The target was a peptidase A2 domain-containing protein from Candidatus Altarchaeota, possibly a single domain of it.

Target sequence: MALTVRYKKGPKRVYRPYIEVVLCNEDKSKKVACLLDSGADTSFIPRAFAEYLNLNLSAEPEESKGVMGTFETVLSHMTIIVPKARPRIILPVVPVRVPVEDKFDPMFLIGRNGFFDKFEITFREHKREVKLKIVPKRAY

Starting nanobody binder, numbered sequentially along the chain: QVQLQESGGGLVQAGGSLRLSCAASGSIAGFYSVTWYRQAPGKQREWVATMFSNGIELYASSVEGRFTLSRDNAKNTVYLQMNSLKPEDTAVYYCNLVVNGQKYWGQGTQVTVSS

Here is the predicted structure of the unmutated complex.
């Protein structure tokens, strides 16, 4: 079953491939629109959001480099639910990078690790839509 | 440089309402987040609520459903509407603004909820 999602206008008034997901850990959850970012290896959420989810943030900080410069992040894990997929898709241990402190524009990014390999993802830029098709678990 | 001024605190009976304001001296159009904290005497500072610039709002379980964030960009102000107040909400409330990679704090406003 494929899920097709229209692009949404982001904070800079540019249409981008956001998908609605539920981010959760333990008894905390929140629906958010996250950018599907094939240029990111690992998902990324703001520090305050990670603290709201009660994520484990005890790992040693690591230097990360991005377009906004160099900053420190902590690796953690969270559950991502794609609630509009049929059947509903639950990804229980998705790596996520969390900044040591919130300094830059808030970014909610879904990166490749633990997410992209579950789908065939088709970006149809001329229609401003993205299609997610579930792939069989043992495809490779 | 950004200066923050909290206001709107006071004494109110249980079940009442207050609206706190966090007014910035400069534009908040480029803000990353605004967070409210509170601290009661003898207790650690407690996170209350966060508004991100993309419209996401997070609330502590103790206040969810009773407190609501809002903003007025023309006035460079973020609000915390506090309804159904309880004596346990008594504290000094602080706002914290993150903008252009910098954190700013206000001096706090006292909220006292009497039974």
């Amino acid at each position: 079953m494929a899920l097709t999602v229209r692009y949404k206008k982001g904070p800079k008034r540019v249409y981008r491939p956001y998908i609605e997901v539920v981010l959760c850990n333990e008894d905390k959850s929140k629906k958010v629109a996250c950018l599907l970012d094939s240029g990111a290896d690992t998902s990324f959420i703001p520090r305050a959001f990670a603290e709201y989810l009660n994520l484990n943030l005890s790992a040693e900080p690591e230097e990360s480099k991005g377009v906004m410069g160099t900053f420190e992040t902590v690796l953690s894990h969270m559950t991502i639910i794609v609630p509009k997929a049929r059947p509903r898709i639950i990804l229980p241990v998705v790596p996520v990078r969390v900044p040591v402190e919130d300094k830059f524009d808030p970014m909610f990014l879904i990166g490749r690790n633990g997410f992209f390999d579950k789908f065939e993802i088709t970006f149809r830029e001329h229609k401003r839509e993205v299609k997610l098709k579930i792939v069989p678990k043992r495809a490779y | 440089q950004v200066q923050l001024q909290e206001s709107g605190g006071g004494l109110v009976q249980a079940g009442g309402s207050l609206r706190l304001s966090c007014a910035a001296s400069g534009s908040i159009a480029g803000f990353y987040s605004v967070t409210w904290y509170r601290q009661a005497p003898g207790k650690q500072r407690e996170w209350v609520a966060t508004m991100f610039s993309n419209g996401i709002e997070l609330y502590a379980s103790s206040v969810e459903g009773r407190f609501t964030l809002s903003r007025d960009n023309a006035k460079n102000t973020v609000y915390l509407q506090m309804n159904s107040l309880k004596p346990e909400d008594t504290a000094v409330y602080y706002c914290n603004l993150v903008v252009n990679g910098q954190k700013y704090w206000g001096q706090g406003t006292q909220v006292t909820v009497s039974s």

All structures and binding effects described here were computed, and none were measured.

Owing to glutamate in place of the binder's Leu58, the complex was predicted to weaken greatly. In the starting design, which served as the first reference, this CDR2 leucine lay against target Lys30, Phe49 and Tyr52. The mutant could not be placed reliably on the target, probably because a carboxylate is costly to bury beside aromatic rings, even with a lysine nearby.

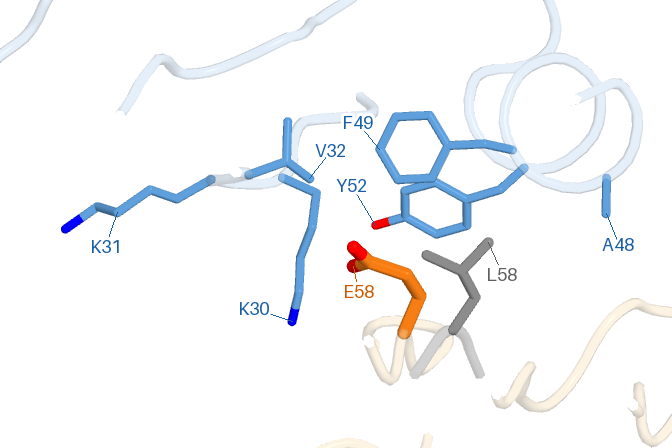
Glutamate in place of binder Leu58 near target Lys30, Phe49 and Tyr52, with the old side chain in gray, the new one in orange and target residues in blue. These views use one predicted model apiece and draw its polar contacts as dashes; only those that persist from model to model count as bonds in the text.

Swapped into the reference together, leucine in place of Val98 and asparagine in place of Gly101 boosted predicted binding. In CDR3, Val98 had only grazed target Asp102 and Lys103, whereas the longer leucine packed against them. Asn101 rested on target Phe104, replacing the glycine's backbone hydrogen bond to target Lys103. Closer packing on this loop may explain the gain, although neither substitution was tested alone. Both were carried forward in the new reference.

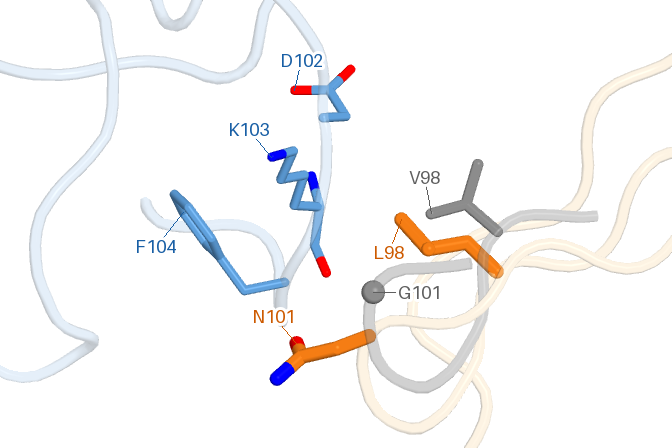
Leucine in place of binder Val98 and asparagine in place of Gly101, with target Asp102, Lys103 and Phe104.

The mutant with asparagine in place of Leu98 was expected to be far less able to bind the target. The leucine's packing on target Asp102 and Lys103 gave way to an uncertain binding arrangement. Asparagine is close to leucine in size but polar, which suggested that the position benefits from a nonpolar surface despite its charged neighbors.

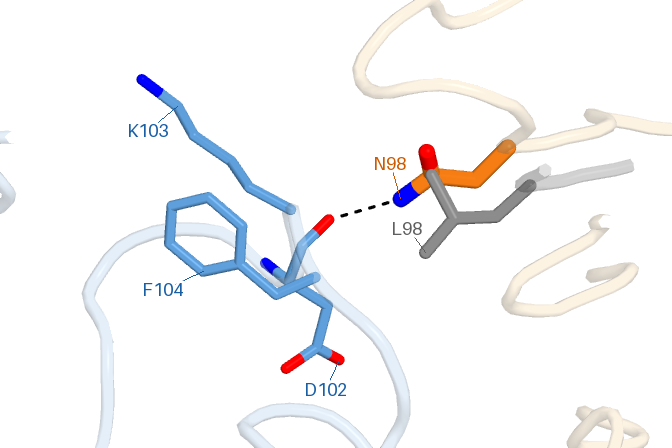
Asparagine in place of binder Leu98, with target Asp102, Lys103 and Phe104.

The complex with a binder bearing methionine in place of Ser33 was predicted to be much tighter than with the reference. The CDR1 serine had made no consistent contact, while methionine reached target Ala48 and Asp102. Its long, flexible side chain probably filled empty space between the helix and the loop bearing these residues. Although binder Ile56 lost its contact with target Phe49, this mutant became the reference.

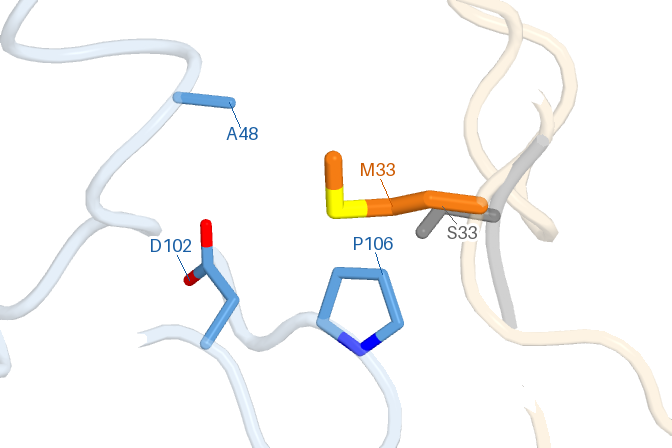
Methionine in place of binder Ser33, with target Ala48, Asp102 and Pro106.

With leucine in place of Phe52 and methionine in place of Val99, the predicted affinity was higher. In CDR2, Phe52 had covered target Pro46, Ala48, Phe49 and Pro106, whereas leucine lay against Pro106 and Phe108. Binder Met33 now also reached target Pro106, and binder Ile56 regained target Phe49, so the smaller residue may have let its neighbors settle. CDR3 position 99 had no lasting contact before or after, but an indirect contribution could not be excluded. Both substitutions entered the reference.

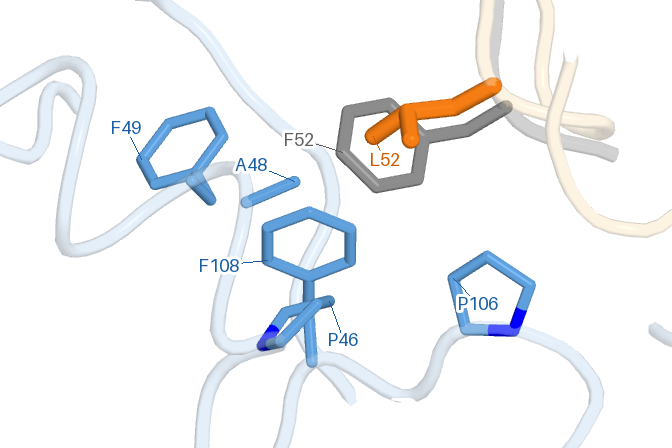
Leucine in place of binder Phe52, with target Pro46, Ala48, Phe49, Pro106 and Phe108.

Introduced together, threonine in place of Tyr59 and tyrosine in place of Leu98 gave a severely compromised predicted affinity. In CDR2, Tyr59 had only brushed target Lys28 and Tyr52, while Leu98 had packed on target Asp102 and Lys103. No dependable model of the complex emerged. A bulky ring at position 98 may have crowded the target loop, but the threonine could also have been responsible.

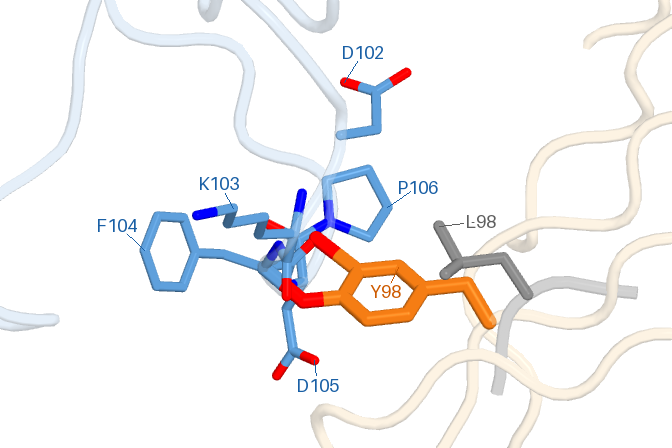
Tyrosine in place of binder Leu98, with the target loop from Asp102 to Pro106.

With leucine in place of Ile56, the complex was predicted to remain about as stable as before. Both CDR2 side chains sat against target Val32, Phe49 and Phe108. This hydrophobic patch apparently accepted either branching pattern, and the reference kept its isoleucine.

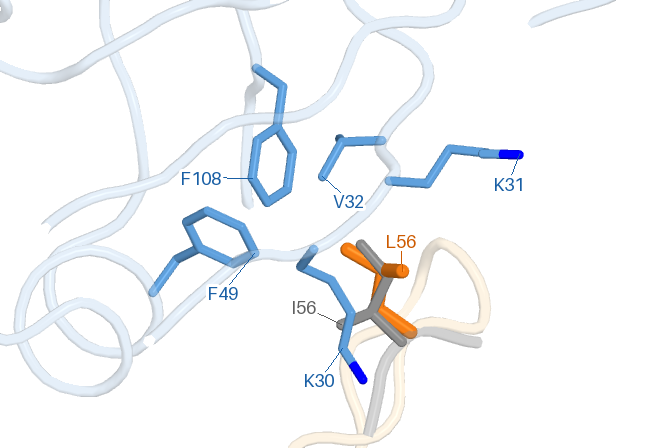
Leucine in place of binder Ile56, with target Val32, Phe49 and Phe108.

Swapped into the reference, leucine in place of Glu57 did not appreciably alter predicted binding. This CDR2 position hydrogen-bonded to target Lys30 through its backbone in both designs, which probably explains why losing the side-chain charge mattered little. Glu57 was retained.

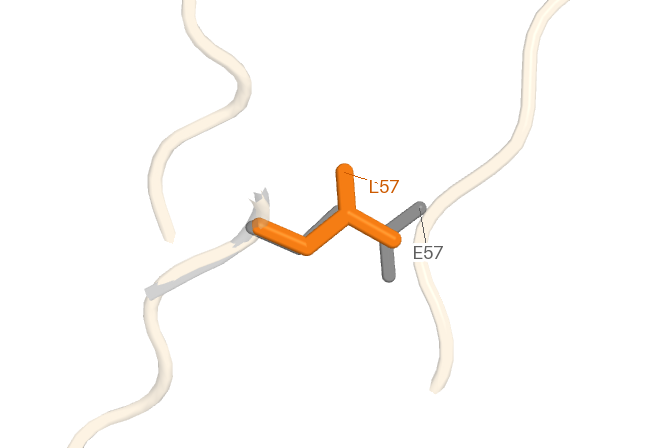
Leucine in place of binder Glu57, with no target residue close enough to be drawn.

The mutant with lysine in place of Leu58 and isoleucine in place of Tyr59 was expected to bind far less well. In the reference, Leu58 rested on target Phe49 and Tyr52, and Tyr59 lay at the margin near target Lys28 and Tyr52. The mutant's position on the target was unresolved. A charge against the aromatic rings was a plausible cause, as with glutamate, though the isoleucine's effect was not separated.

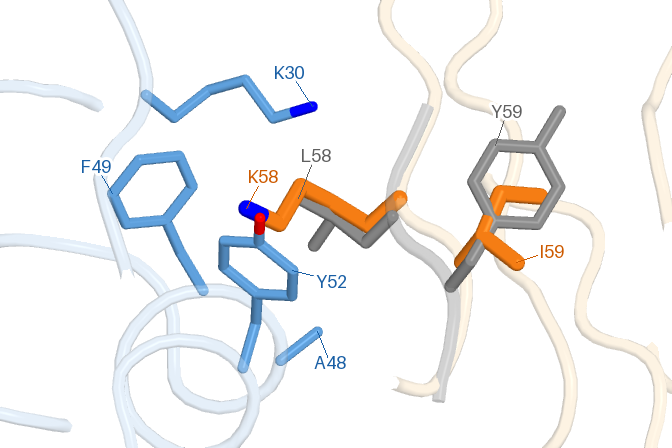
The mutant with lysine in place of binder Leu58 and isoleucine in place of Tyr59, laid onto the reference pose beside target Lys30, Phe49 and Tyr52.

The complex with a binder bearing lysine in place of Leu58 and phenylalanine in place of Tyr59 was predicted to be much looser than with the reference. Again, no reliable arrangement was found. Phenylalanine preserved the ring at position 59, so suspicion fell on the lysine, which put a positive charge on a residue that had faced target Phe49 and Tyr52, close to target Lys30.

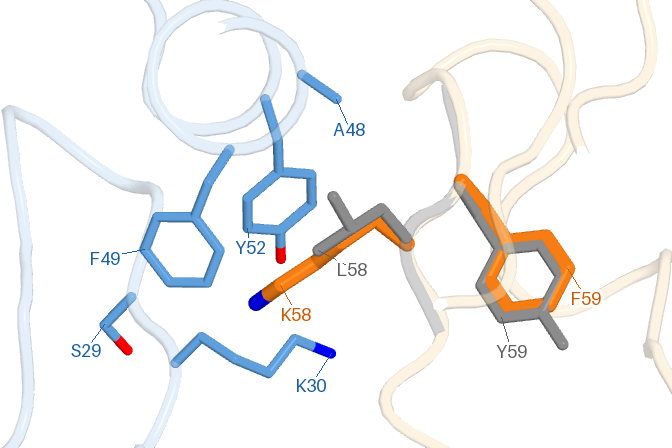
The mutant with lysine in place of binder Leu58 and phenylalanine in place of Tyr59, laid onto the reference pose beside target Lys30, Phe49 and Tyr52.

With valine in place of Phe31, the predicted affinity was about the same. Neither residue at this CDR1 position engaged the target consistently, so the ring appeared dispensable for binding. The reference was unchanged.

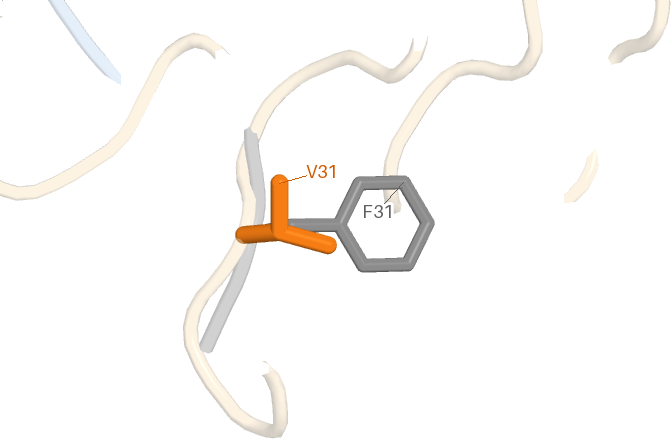
Valine in place of binder Phe31, with no target residue close enough to be drawn.

Introduced into the binder's CDR3, serine in place of Lys103 gave a reduced predicted affinity. The lysine had formed a salt bridge with target Glu101 in the starting design, but only skimmed Glu101 and Asp102 in the reference. Serine made no persistent contact. Even a loosely held positive charge therefore seemed useful beside these acidic residues, and the lysine was kept.

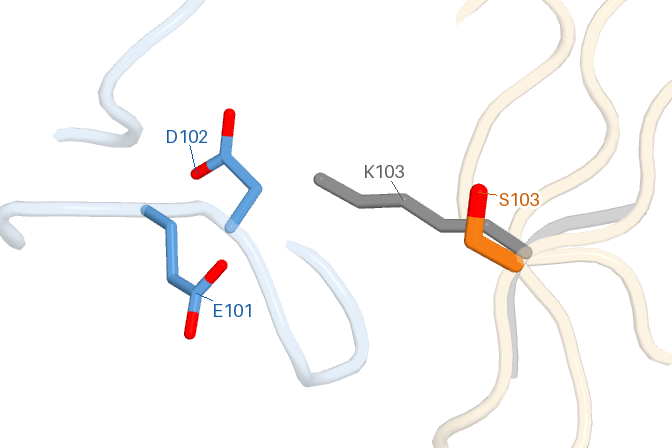
Serine in place of binder Lys103, with target Glu101 and Asp102.

With phenylalanine in place of Tyr59 as the only substitution, the complex was predicted to hold about as well as before. Either ring made only glancing contact with target Lys28 and Tyr52, and the hydroxyl appeared unnecessary. Tyr59 stayed in the reference. This result pointed to lysine at position 58 as the cause of the large loss when the two had been combined.

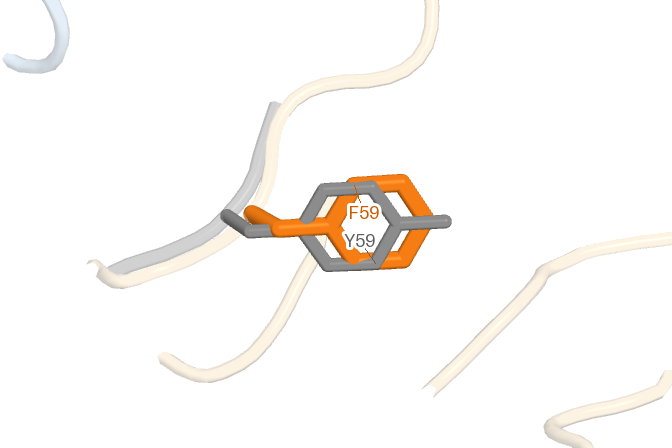
Phenylalanine in place of binder Tyr59, with no target residue close enough to be drawn.

Swapped into the reference, lysine in place of Tyr32 and aspartate in place of Leu98 severely impaired predicted binding. The CDR1 tyrosine had lain along target Lys103, Phe104, Asp105 and Pro106, and Leu98 had met the same loop at Asp102 and Lys103. The mutant had no well-defined placement. Losing the ring or bringing a negative charge close to target Asp102 could each have contributed, and their effects were not separated.

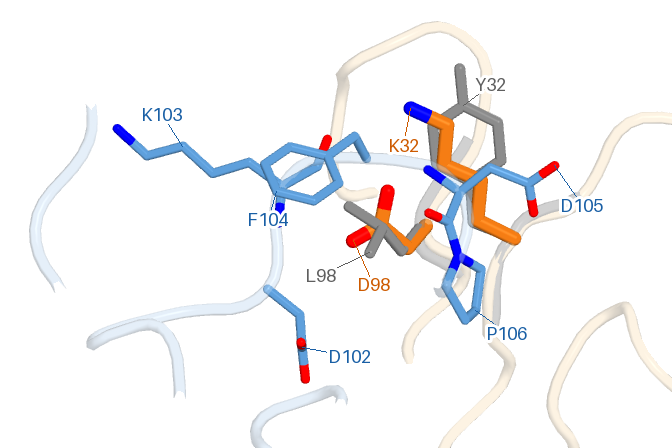
The mutant with lysine in place of binder Tyr32 and aspartate in place of Leu98, laid onto the reference pose beside the target loop from Asp102 to Pro106.

The mutant with arginine in place of Asn54 and serine in place of Asn101 was expected to be much less able to bind. In CDR2, Asn54 had lightly touched target Val32 and Phe108, whereas arginine reached target Pro11 and hydrogen-bonded to the backbone of target Ala33. Ser101 packed on target Phe104, where Asn101 had been only loosely in touch with that residue and target Lys103. Binder Phe31 also gained target Asp105, and binder Lys103 formed a salt bridge with target Glu101. However, binder Tyr32 lost its packing on target Lys103, Phe104 and Asp105. That loss may have outweighed the gains, though it could not be traced to either substitution.

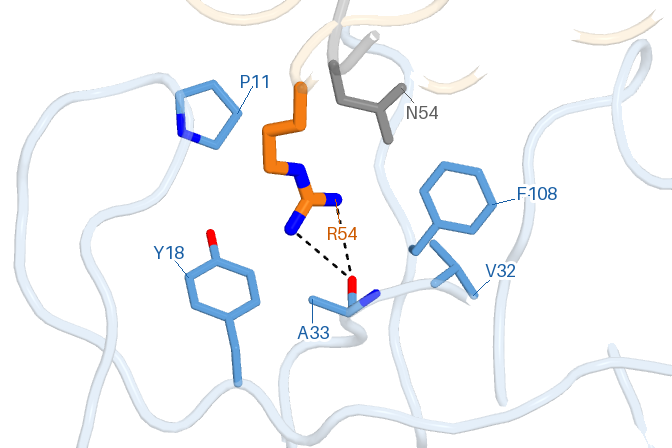
Arginine in place of binder Asn54, with target Pro11, Tyr18, Val32, Ala33 and Phe108.

The complex with a binder bearing glutamine in place of Leu52 was predicted to be far looser than with the reference. Leucine had nestled against target Pro106 and Phe108, and the mutant could not be positioned with confidence. Since both phenylalanine and leucine had been accommodated here, the polar amide was probably a poor match for this nonpolar surface.

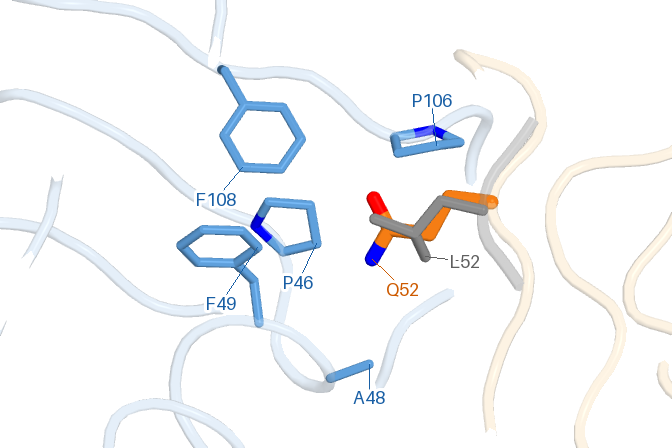
Glutamine in place of binder Leu52, with target Pro46, Ala48, Phe49, Pro106 and Phe108.

With serine in place of both Asn54 and Leu58, the predicted affinity was much lower, and the binding arrangement was uncertain. Asn54 had been peripheral to target Val32 and Phe108, whereas Leu58 had packed on target Phe49 and Tyr52. A small polar residue at position 58 would probably leave those rings uncovered, but a contribution from position 54 remained possible.

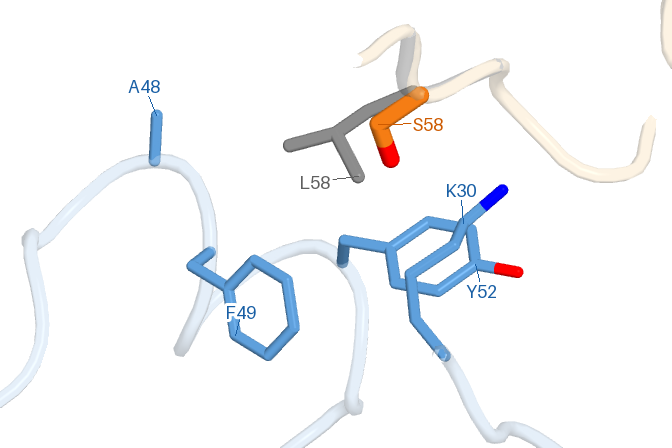
The mutant with serine in place of binder Leu58, laid onto the reference pose beside target Lys30, Ala48, Phe49 and Tyr52.

Introduced into the binder, methionine in place of Leu58 gave a predicted affinity that was essentially conserved. Methionine maintained the packing on target Phe49 and Tyr52 and also reached target Ala48, without a clear benefit. Its tolerance, unlike that of glutamate or lysine, supported a preference for a hydrophobic side chain here. Leu58 was retained.

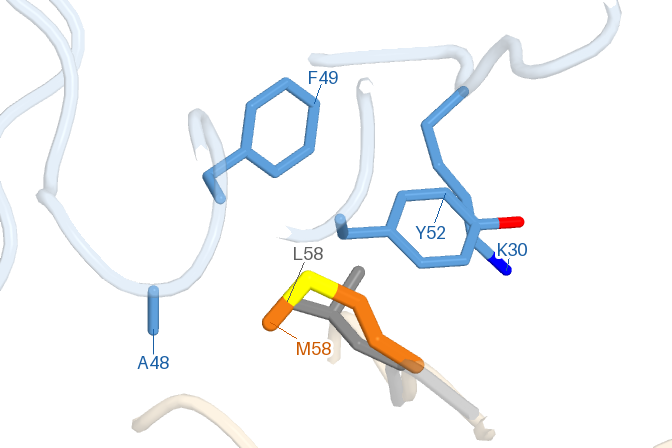
Methionine in place of binder Leu58, with target Lys30, Ala48, Phe49 and Tyr52.

The best design overall carried methionine in place of Ser33, leucine in place of Phe52 and Val98, methionine in place of Val99 and asparagine in place of Gly101. It was predicted to bind far better than the starting design, with a confidently modelled interface.

Final binder sequence: QVQLQESGGGLVQAGGSLRLSCAASGSIAGFYMVTWYRQAPGKQREWVATMLSNGIELYASSVEGRFTLSRDNAKNTVYLQMNSLKPEDTAVYYCNLLMNNQKYWGQGTQVTVSS

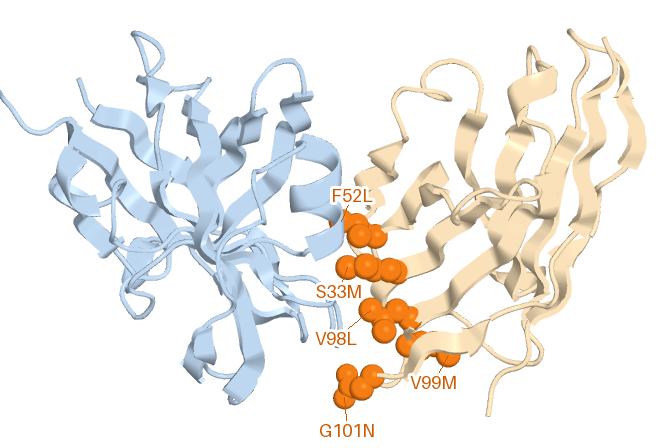
The whole final complex, with the target in pale blue, the binder in pale orange and the side chains that differ from the start as orange spheres.

The predictions favored hydrophobic coverage of the target's helical Ala48, Phe49 and Tyr52 and the neighboring Val32, Pro106 and Phe108. On the binder, this meant methionine at position 33, a nonpolar residue such as leucine at 52, isoleucine or leucine at 56, and leucine or methionine at 58. The target loop from Glu101 to Pro106 was best served by leucine at 98, a positive charge at 103 and, apparently, undisturbed packing by Tyr32.

The model also included binder Trp47 against target Tyr52, and hydrogen bonds from binder Ser53 to target Asp105, Ser61 to target Lys28 and the backbone of position 57 to target Lys30. Binder positions 31, 57 and 59 tolerated the single substitutions tried. The predictions argued against a charge at position 58, polar amides at 52 or 98, and gaining peripheral contacts at the expense of packing on the target loop.